The target is a CheW-like domain-containing protein from Eubacteriales.

Target sequence: MNSFENAVNATYLIVRCGKQRYGIPLKNVVHVIPVQKIRKAPELPAYVLGKTIHEGASVPVIDLRLRMNVEAAPFDDDTCIVILHVQGENAGLLVDSSEDIRELTKKDKGPEEVSGSGLILCNYLKEGVEIAVLDVKKAIEM

Starting nanobody, numbered sequentially along the chain: DVQLQESGGGLVQAGGSLRLSCAASGSLGRMLANGWWRQAPGKEREFVARILQFKKIKLADSVKGRFTISIDSAENTLALQMNRLKPEDTAVYYCFAIQQDEYWGQGTQVTVSS

A model of the two together, with the target as the first chain:
């Protein structure tokens, strides 16, 4: 069995917000796009930047930096929107950078971290890098 | 379902150049990653190069400075330009693309003669 077959079952898109790296299950990732026009939507939480058009459909854009209450630096050339599909719905997750696609297995499991946010399913430590696996369903709740 | 087809393999003298191409039945711009792995006889597959969605390129240390990966959006092809080839680069080269599933080509043989 080669590494790519295993990667489909336990594979994550690695993104960064501030100094923290998050894992997004690859099965939920539809596309990664550069930042584009986002139109504000009324009465949405502060961590929802608004809505954007992806392939003809309007999708909400959640700023993961704001969702996780971490520093939100100005957008730069690395800033991107990860288009997710979760339980029949599409949403965008704005992050500071999309950095890698990695297989993470039980051997990589890091120490259990107490989280006040409830948005992290588990933590990995691989090659000295901490990766927090995001509960994508909760992260995109509005 | 995405189908990938490699071309451009063959026999080349050490120090020479070769350009591999990978044609896809689906849009490469929609993939999360596109790249190349290789497998020499009697060895495990090894990573060569990949490009994430819109800009981030990673190359194996053994090919840095010699290989270049690119996507031609107009032709919907992934390319691997291989310069200053060495006998150690002899392998079957596989194109891959990743979305929610992995897609692989059947491979193309590159043979570098000393």

All structures and outcomes here are computed predictions, and no binding has been measured.

Q: Is the nanobody variant K56H likely to gain or lose affinity for the target?

A: It is likely to lose affinity. In CDR2, K56 hydrogen bonds to target S97 and the backbone of target S98. Histidine gives up these bonds and rests against target D78, probably because it lacks lysine's reach. A new bond from binder R50 to the target's E99 backbone does not make up the loss.

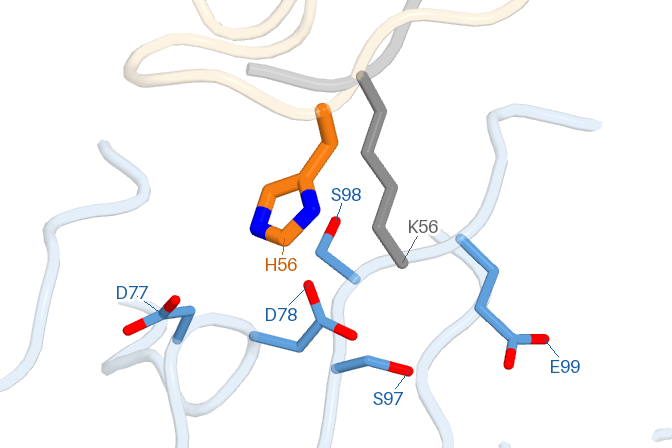
K56H is shown with the old side chain gray, the new one orange, and target D77, D78, S97, S98 and E99 blue. The close-ups each come from a single predicted structure, whose polar contacts are dashed; a bond that most other predictions lack is treated as absent in the text.

Q: Rank K55I against the best design so far, still the starting one: which binds more strongly?

A: The starting design is predicted to. K55, in CDR2, hydrogen bonds to the backbone of target D77. Isoleucine has no side-chain donor and finds no lasting contact on this acidic loop. Binder G29 and R30 also lose their hydrogen bonds to target H31.

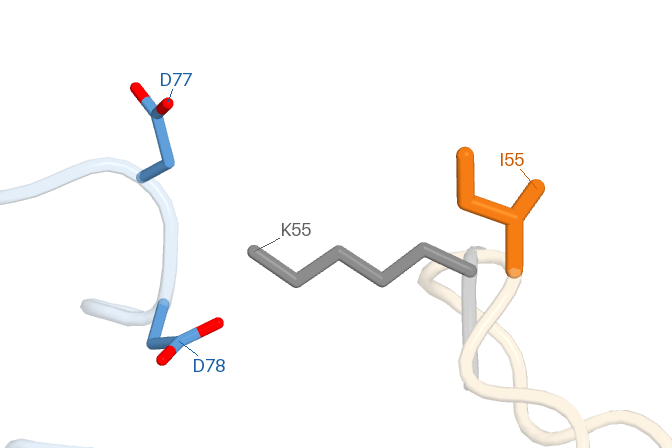
K55I is shown with target D77 and D78.

Q: Does binding get worse or better with A33F?

A: Much worse, most likely. A33, in CDR1, only grazes target I101, and with phenylalanine the complex has no reliable predicted arrangement. There may be no room for a rigid ring here.

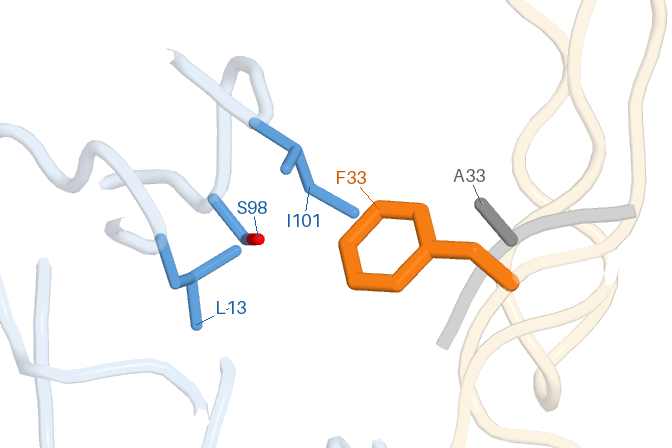
A33F is shown with target L13, S98 and I101.

Q: Might R30Y/A33V be expected to bind more poorly?

A: Yes, far poorer binding is expected. R30, in CDR1, packs against target H31 and E55, hydrogen bonding to the first and forming a salt bridge with the second. Tyrosine lacks the charge for that bridge, while valine adds a branched side chain near target I101. The variant cannot be placed reliably, and either replacement could be responsible.

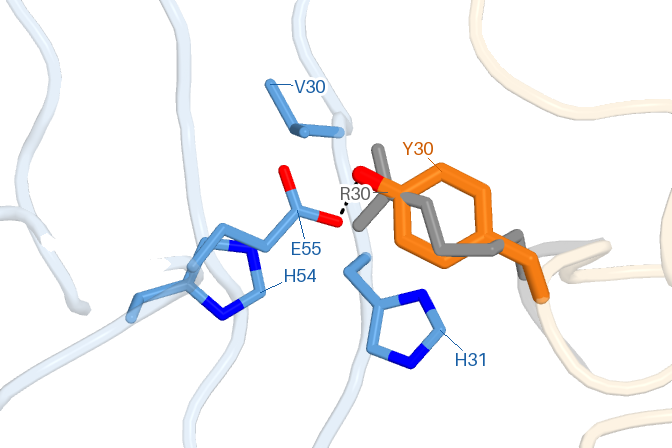
R30Y is shown with target V30, H31, H54 and E55.

Q: Assess whether K58R is likely to gain or lose affinity.

A: It is likely to lose affinity. K58, in CDR2, makes only glancing contact with target D100. Arginine keeps the positive charge, yet the binder's position on the target becomes uncertain. So slight a contact does not explain the loss.

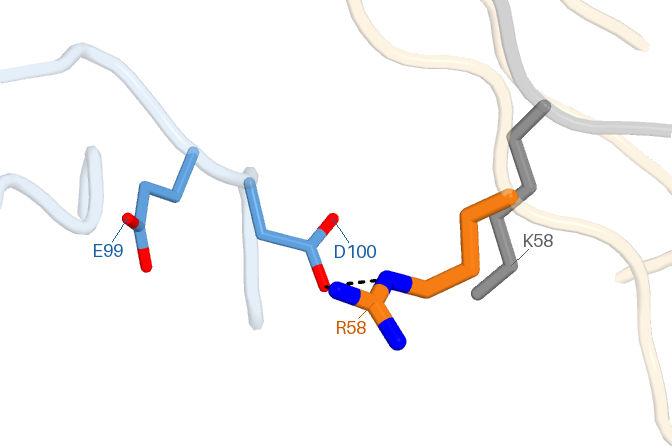
K58R is shown with target E99 and D100.

Q: Which binds more strongly, G29F/R30S or the best design so far?

A: The best design so far is predicted to hold on more strongly. In CDR1, G29 hydrogen bonds through its backbone to target H31, and R30 engages target H31 and E55. The variant adds a ring at the first position, removes the charge at the second, and yields no dependable model of the complex. The two effects cannot be separated here.

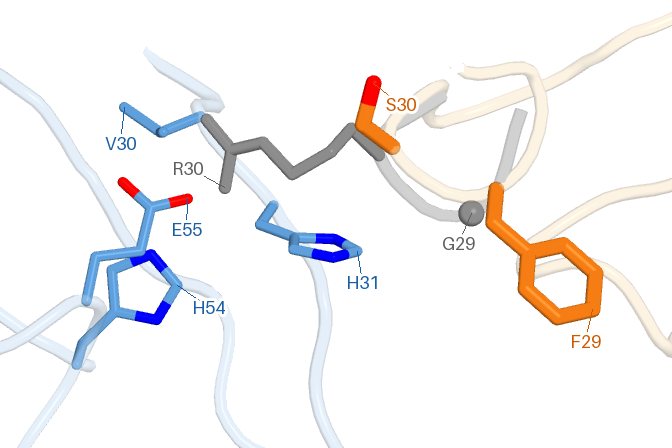
G29F/R30S is shown with target V30, H31, H54 and E55.

Q: Can you tell me whether binding gets worse or better with A33E?

A: Better, most likely, and A33E is carried forward. Like alanine, glutamate only brushes target I101, so its contacts do not explain the gain. Its flexible, charged side chain may fit where phenylalanine's ring apparently does not.

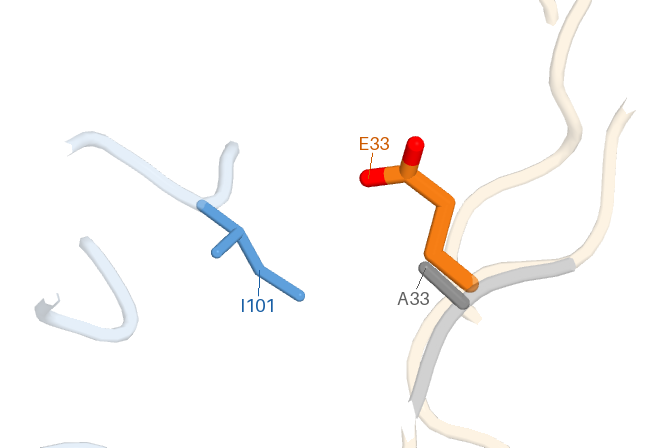
A33E is shown with target I101.

Q: Might R30Q/R50W, added to the A33E design, bind more poorly?

A: Yes, it is expected to bind far more poorly. R30 forms a salt bridge with target E55, and R50, in CDR2, forms one with target D100. Neither glutamine nor tryptophan is charged, and no convincing complex emerges. Losing both charge pairs is a plausible cause, although each replacement's share is unknown.

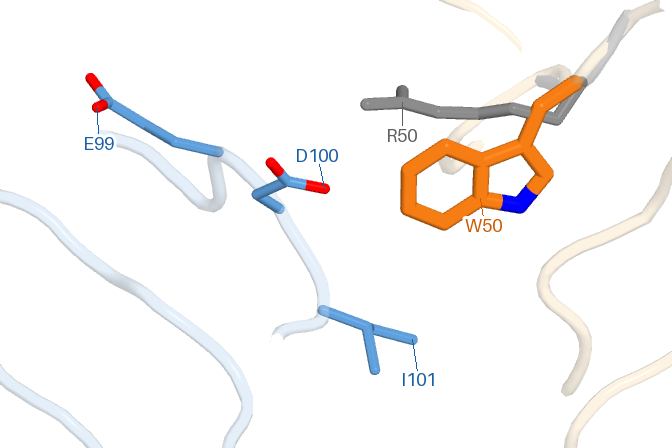
R50W is shown with target E99, D100 and I101, with the variant laid onto the earlier design's pose.

Q: Is G29L likely to gain or lose affinity?

A: Likely neither; affinity probably holds, and glycine stays. The backbone hydrogen bond to target H31 fades to a light touch. Elsewhere, binder F54 gains packing against target P34, binder L32 loses it against target I101, and the salt bridge to target D78 passes from binder K55 to K56. These shifts may roughly cancel.

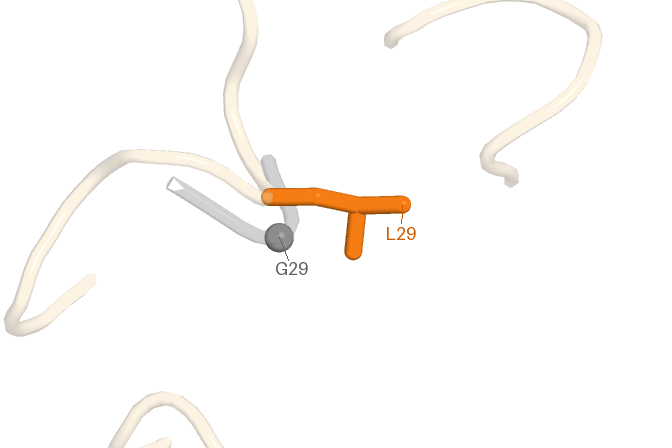
G29L is shown with no target residue close enough to be drawn.

Q: Rank M31L/Q53A against the best design so far.

A: The variant is predicted to be stronger, and both replacements join A33E. Position 31, in CDR1, has no persistent target contact before or after. In CDR2, alanine loses the hydrogen bond from Q53 to target S98 but still packs against target V32.

Neighboring binder F54 gains contact with target V32, I33 and P34, while binder L32 loses target I101 and binder K56 loses its bond to the target's S98 backbone. A smaller residue at 53 may let the loop settle against this hydrophobic strand, but neither replacement is tested alone.

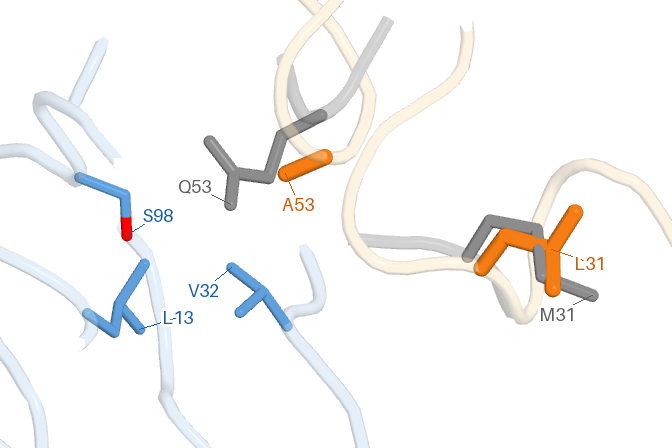
M31L/Q53A is shown with target L13, V32 and S98.

Q: Does binding get worse or better with F54I?

A: Most likely neither, so F54 stays. Its ring lies against target V32, I33, P34 and C80, whereas isoleucine keeps no regular contact. Binder K55 also stops packing against target D77. The contacts do not explain why this costs so little, but the result suggests that the ring is dispensable.

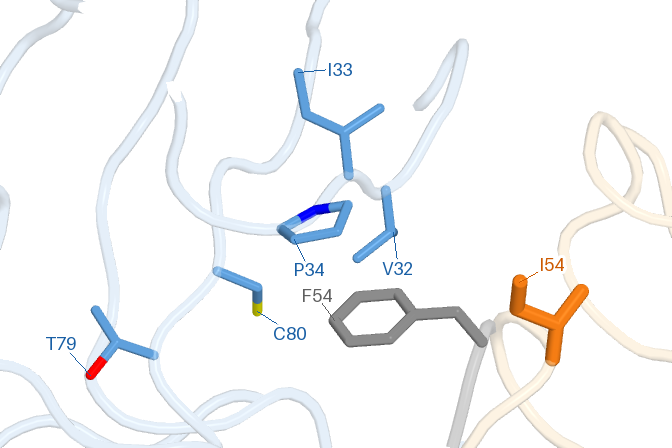
F54I is shown with target V32, I33, P34, T79 and C80.

Q: Might K56P be expected to bind more poorly?

A: Yes, poorer binding is expected. K56 now forms a salt bridge with target D78 and a hydrogen bond to target S97. Proline can make neither and only skims target S98 and E99. Together with K56H, this suggests a preference for a long, positively charged donor.

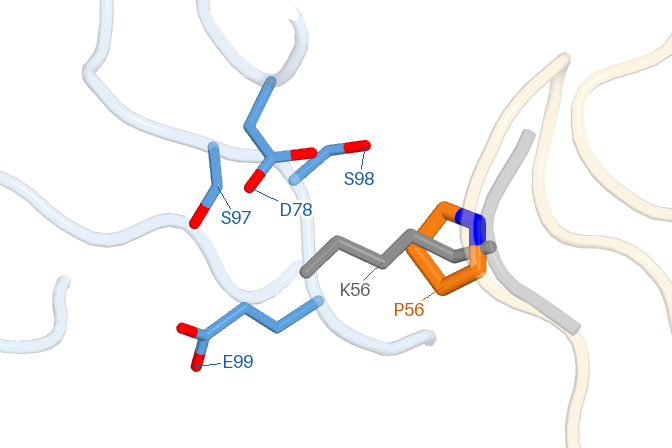
K56P is shown with target D78, S97, S98 and E99.

Q: Assess whether N34V is likely to gain or lose affinity.

A: It is likely to gain affinity, and N34V joins A33E and M31L/Q53A. Neither side chain at this CDR1 position stays in touch with the target. Binder I98, in CDR3, gains packing against target F4, while binder K55 loses packing against target D77. Any benefit is probably indirect, perhaps through better support for the loops.

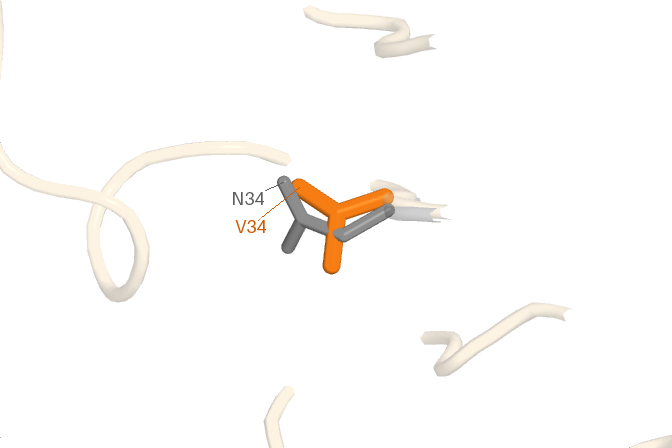
N34V is shown with no target residue close enough to be drawn.

Q: Which binds more strongly, A53V/Q100E or the best design so far?

A: The best design so far, by a wide predicted margin. Valine at 53 packs against target V32, as alanine does. Q100, in CDR3, rests against target K27 and hydrogen bonds to the backbone of target K27 and V29, but glutamate holds none of these contacts. Binder I98 and E102 also leave target F4, and binder R50 loses its bond to the target's E99 backbone, although binder K56 regains one to the S98 backbone.

Glutamine's amide can donate hydrogen bonds to backbone carbonyls, which a carboxylate cannot. That makes Q100E the likelier cause, though the pair does not isolate it.

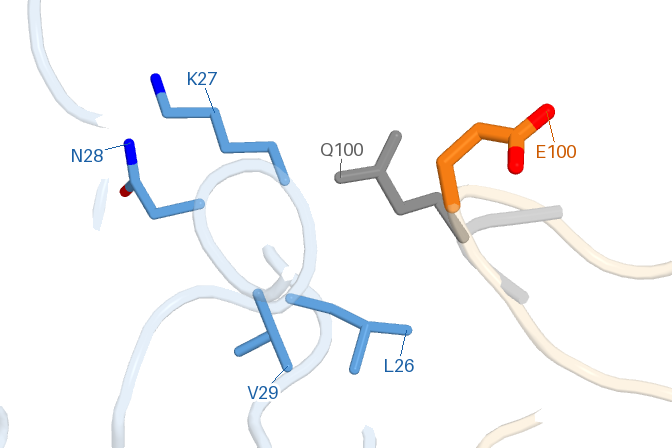
Q100E is shown with target L26, K27, N28 and V29.

Q: Can you tell me whether binding gets worse or better with R30S alone?

A: Worse, most likely. R30 hydrogen bonds to the backbone of target V30, packs against target V30, H31 and E55, and forms a salt bridge with E55. Short, neutral serine only grazes target V30 and H31, and binder I98 loses target F4. Arginine's length and charge probably both matter, consistent with the losses in every paired variant that replaces it.

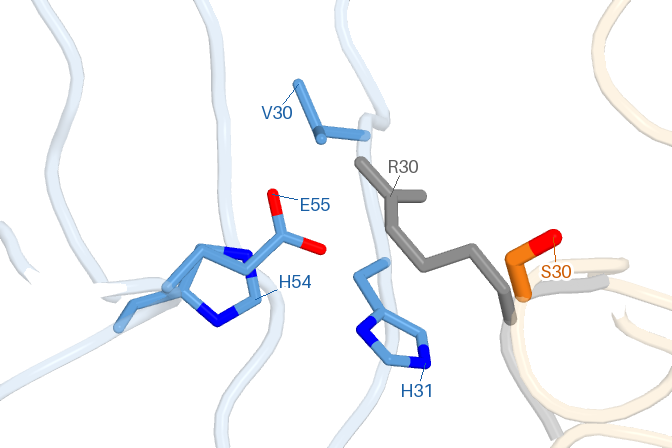
R30S is shown with target V30, H31, H54 and E55.

Q: Might F54W be expected to bind more poorly?

A: No; binding should be similar in the model, and F54 stays. Tryptophan keeps contact with target I33 and P34 but loses target V32, while binder I98 and E102 lose target F4. As with F54I, the position appears tolerant of another hydrophobic shape.

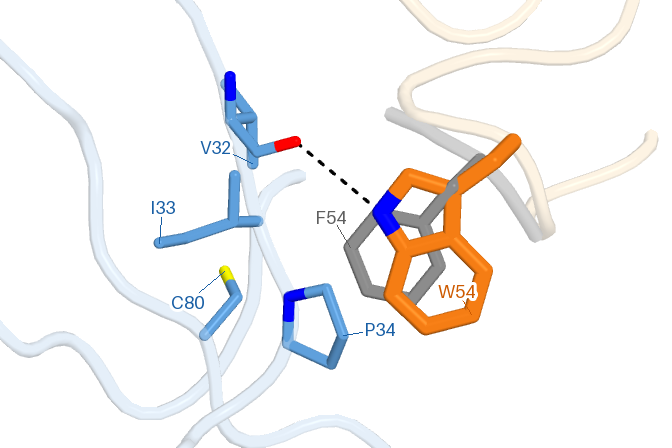
F54W is shown with target V32, I33, P34 and C80.

Q: Is L52M likely to gain or lose affinity?

A: Likely neither, and leucine is retained. At this CDR2 position both side chains lie along the target strand from S98 to I101, so their similar size and hydrophobicity probably serve equally well. Binder I98 and E102 again lose target F4 without evident cost, which makes that packing a doubtful explanation for the gain with N34V.

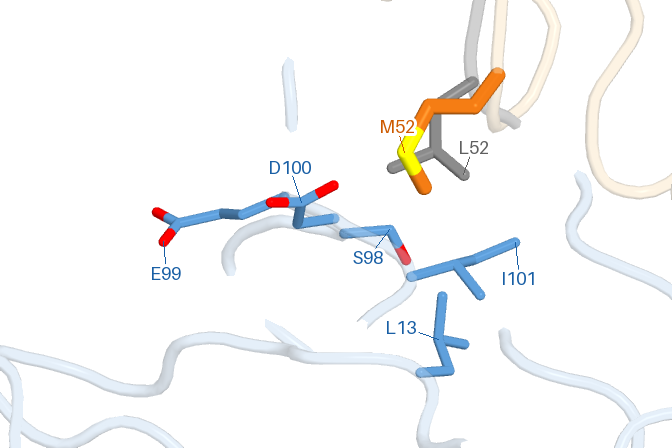
L52M is shown with target L13, S98, E99, D100 and I101.

Q: Rank G29S against the best design so far.

A: Their predicted binding looks equivalent, and glycine stays. Serine preserves the hydrogen bond to target H31, which comes from the backbone and needs no particular side chain. Binder I98 and E102 once more lose their packing against target F4.

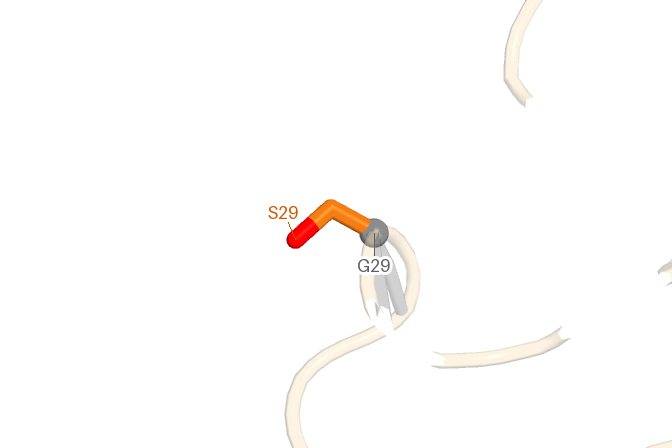
G29S is shown with no target residue close enough to be drawn.

The best design overall carries M31L/A33E/N34V/Q53A. It is predicted to bind far better than the starting nanobody, and its interface is modelled with confidence.

Final sequence: DVQLQESGGGLVQAGGSLRLSCAASGSLGRLLEVGWWRQAPGKEREFVARILAFKKIKLADSVKGRFTISIDSAENTLALQMNRLKPEDTAVYYCFAIQQDEYWGQGTQVTVSS

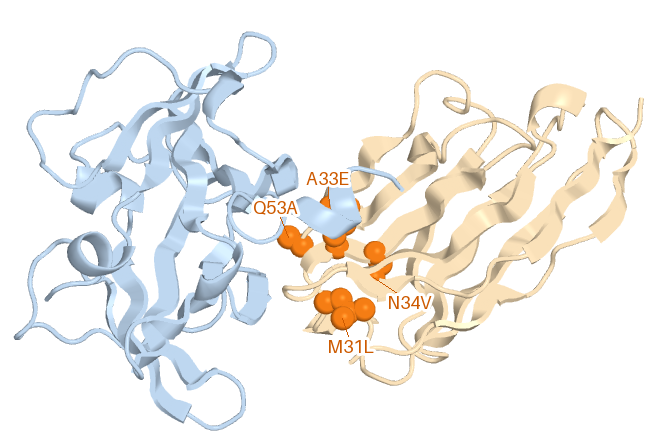
The whole final complex is shown with the target pale blue, the binder pale orange, and side chains that differ from the start as orange spheres.

The predictions favor long, positively charged binder side chains facing the target's acidic residues: R30 at target E55, K55 at the target's D77 and D78 loop, and K56 between target D78 and S97. They also support keeping binder R50 opposite target D100 and the amide of binder Q100 at the target's K27 and V29 backbone, although those two are changed only in paired variants.

Hydrophobic binder residues supply packing, with L32 against target L26, V29 and H31, leucine or methionine at 52 along target S98 to I101, and A53 against target V32. Binder positions 29 and 54 tolerate the single replacements tried. The favored replacements themselves touch the target little, and E33 even sits near the like charge of target D100, so their benefit may lie in shaping the loops.

The predictions argue against removing the charge at binder 30, 55 or 56, placing phenylalanine at 33, replacing K58 with arginine, or introducing A53V/Q100E.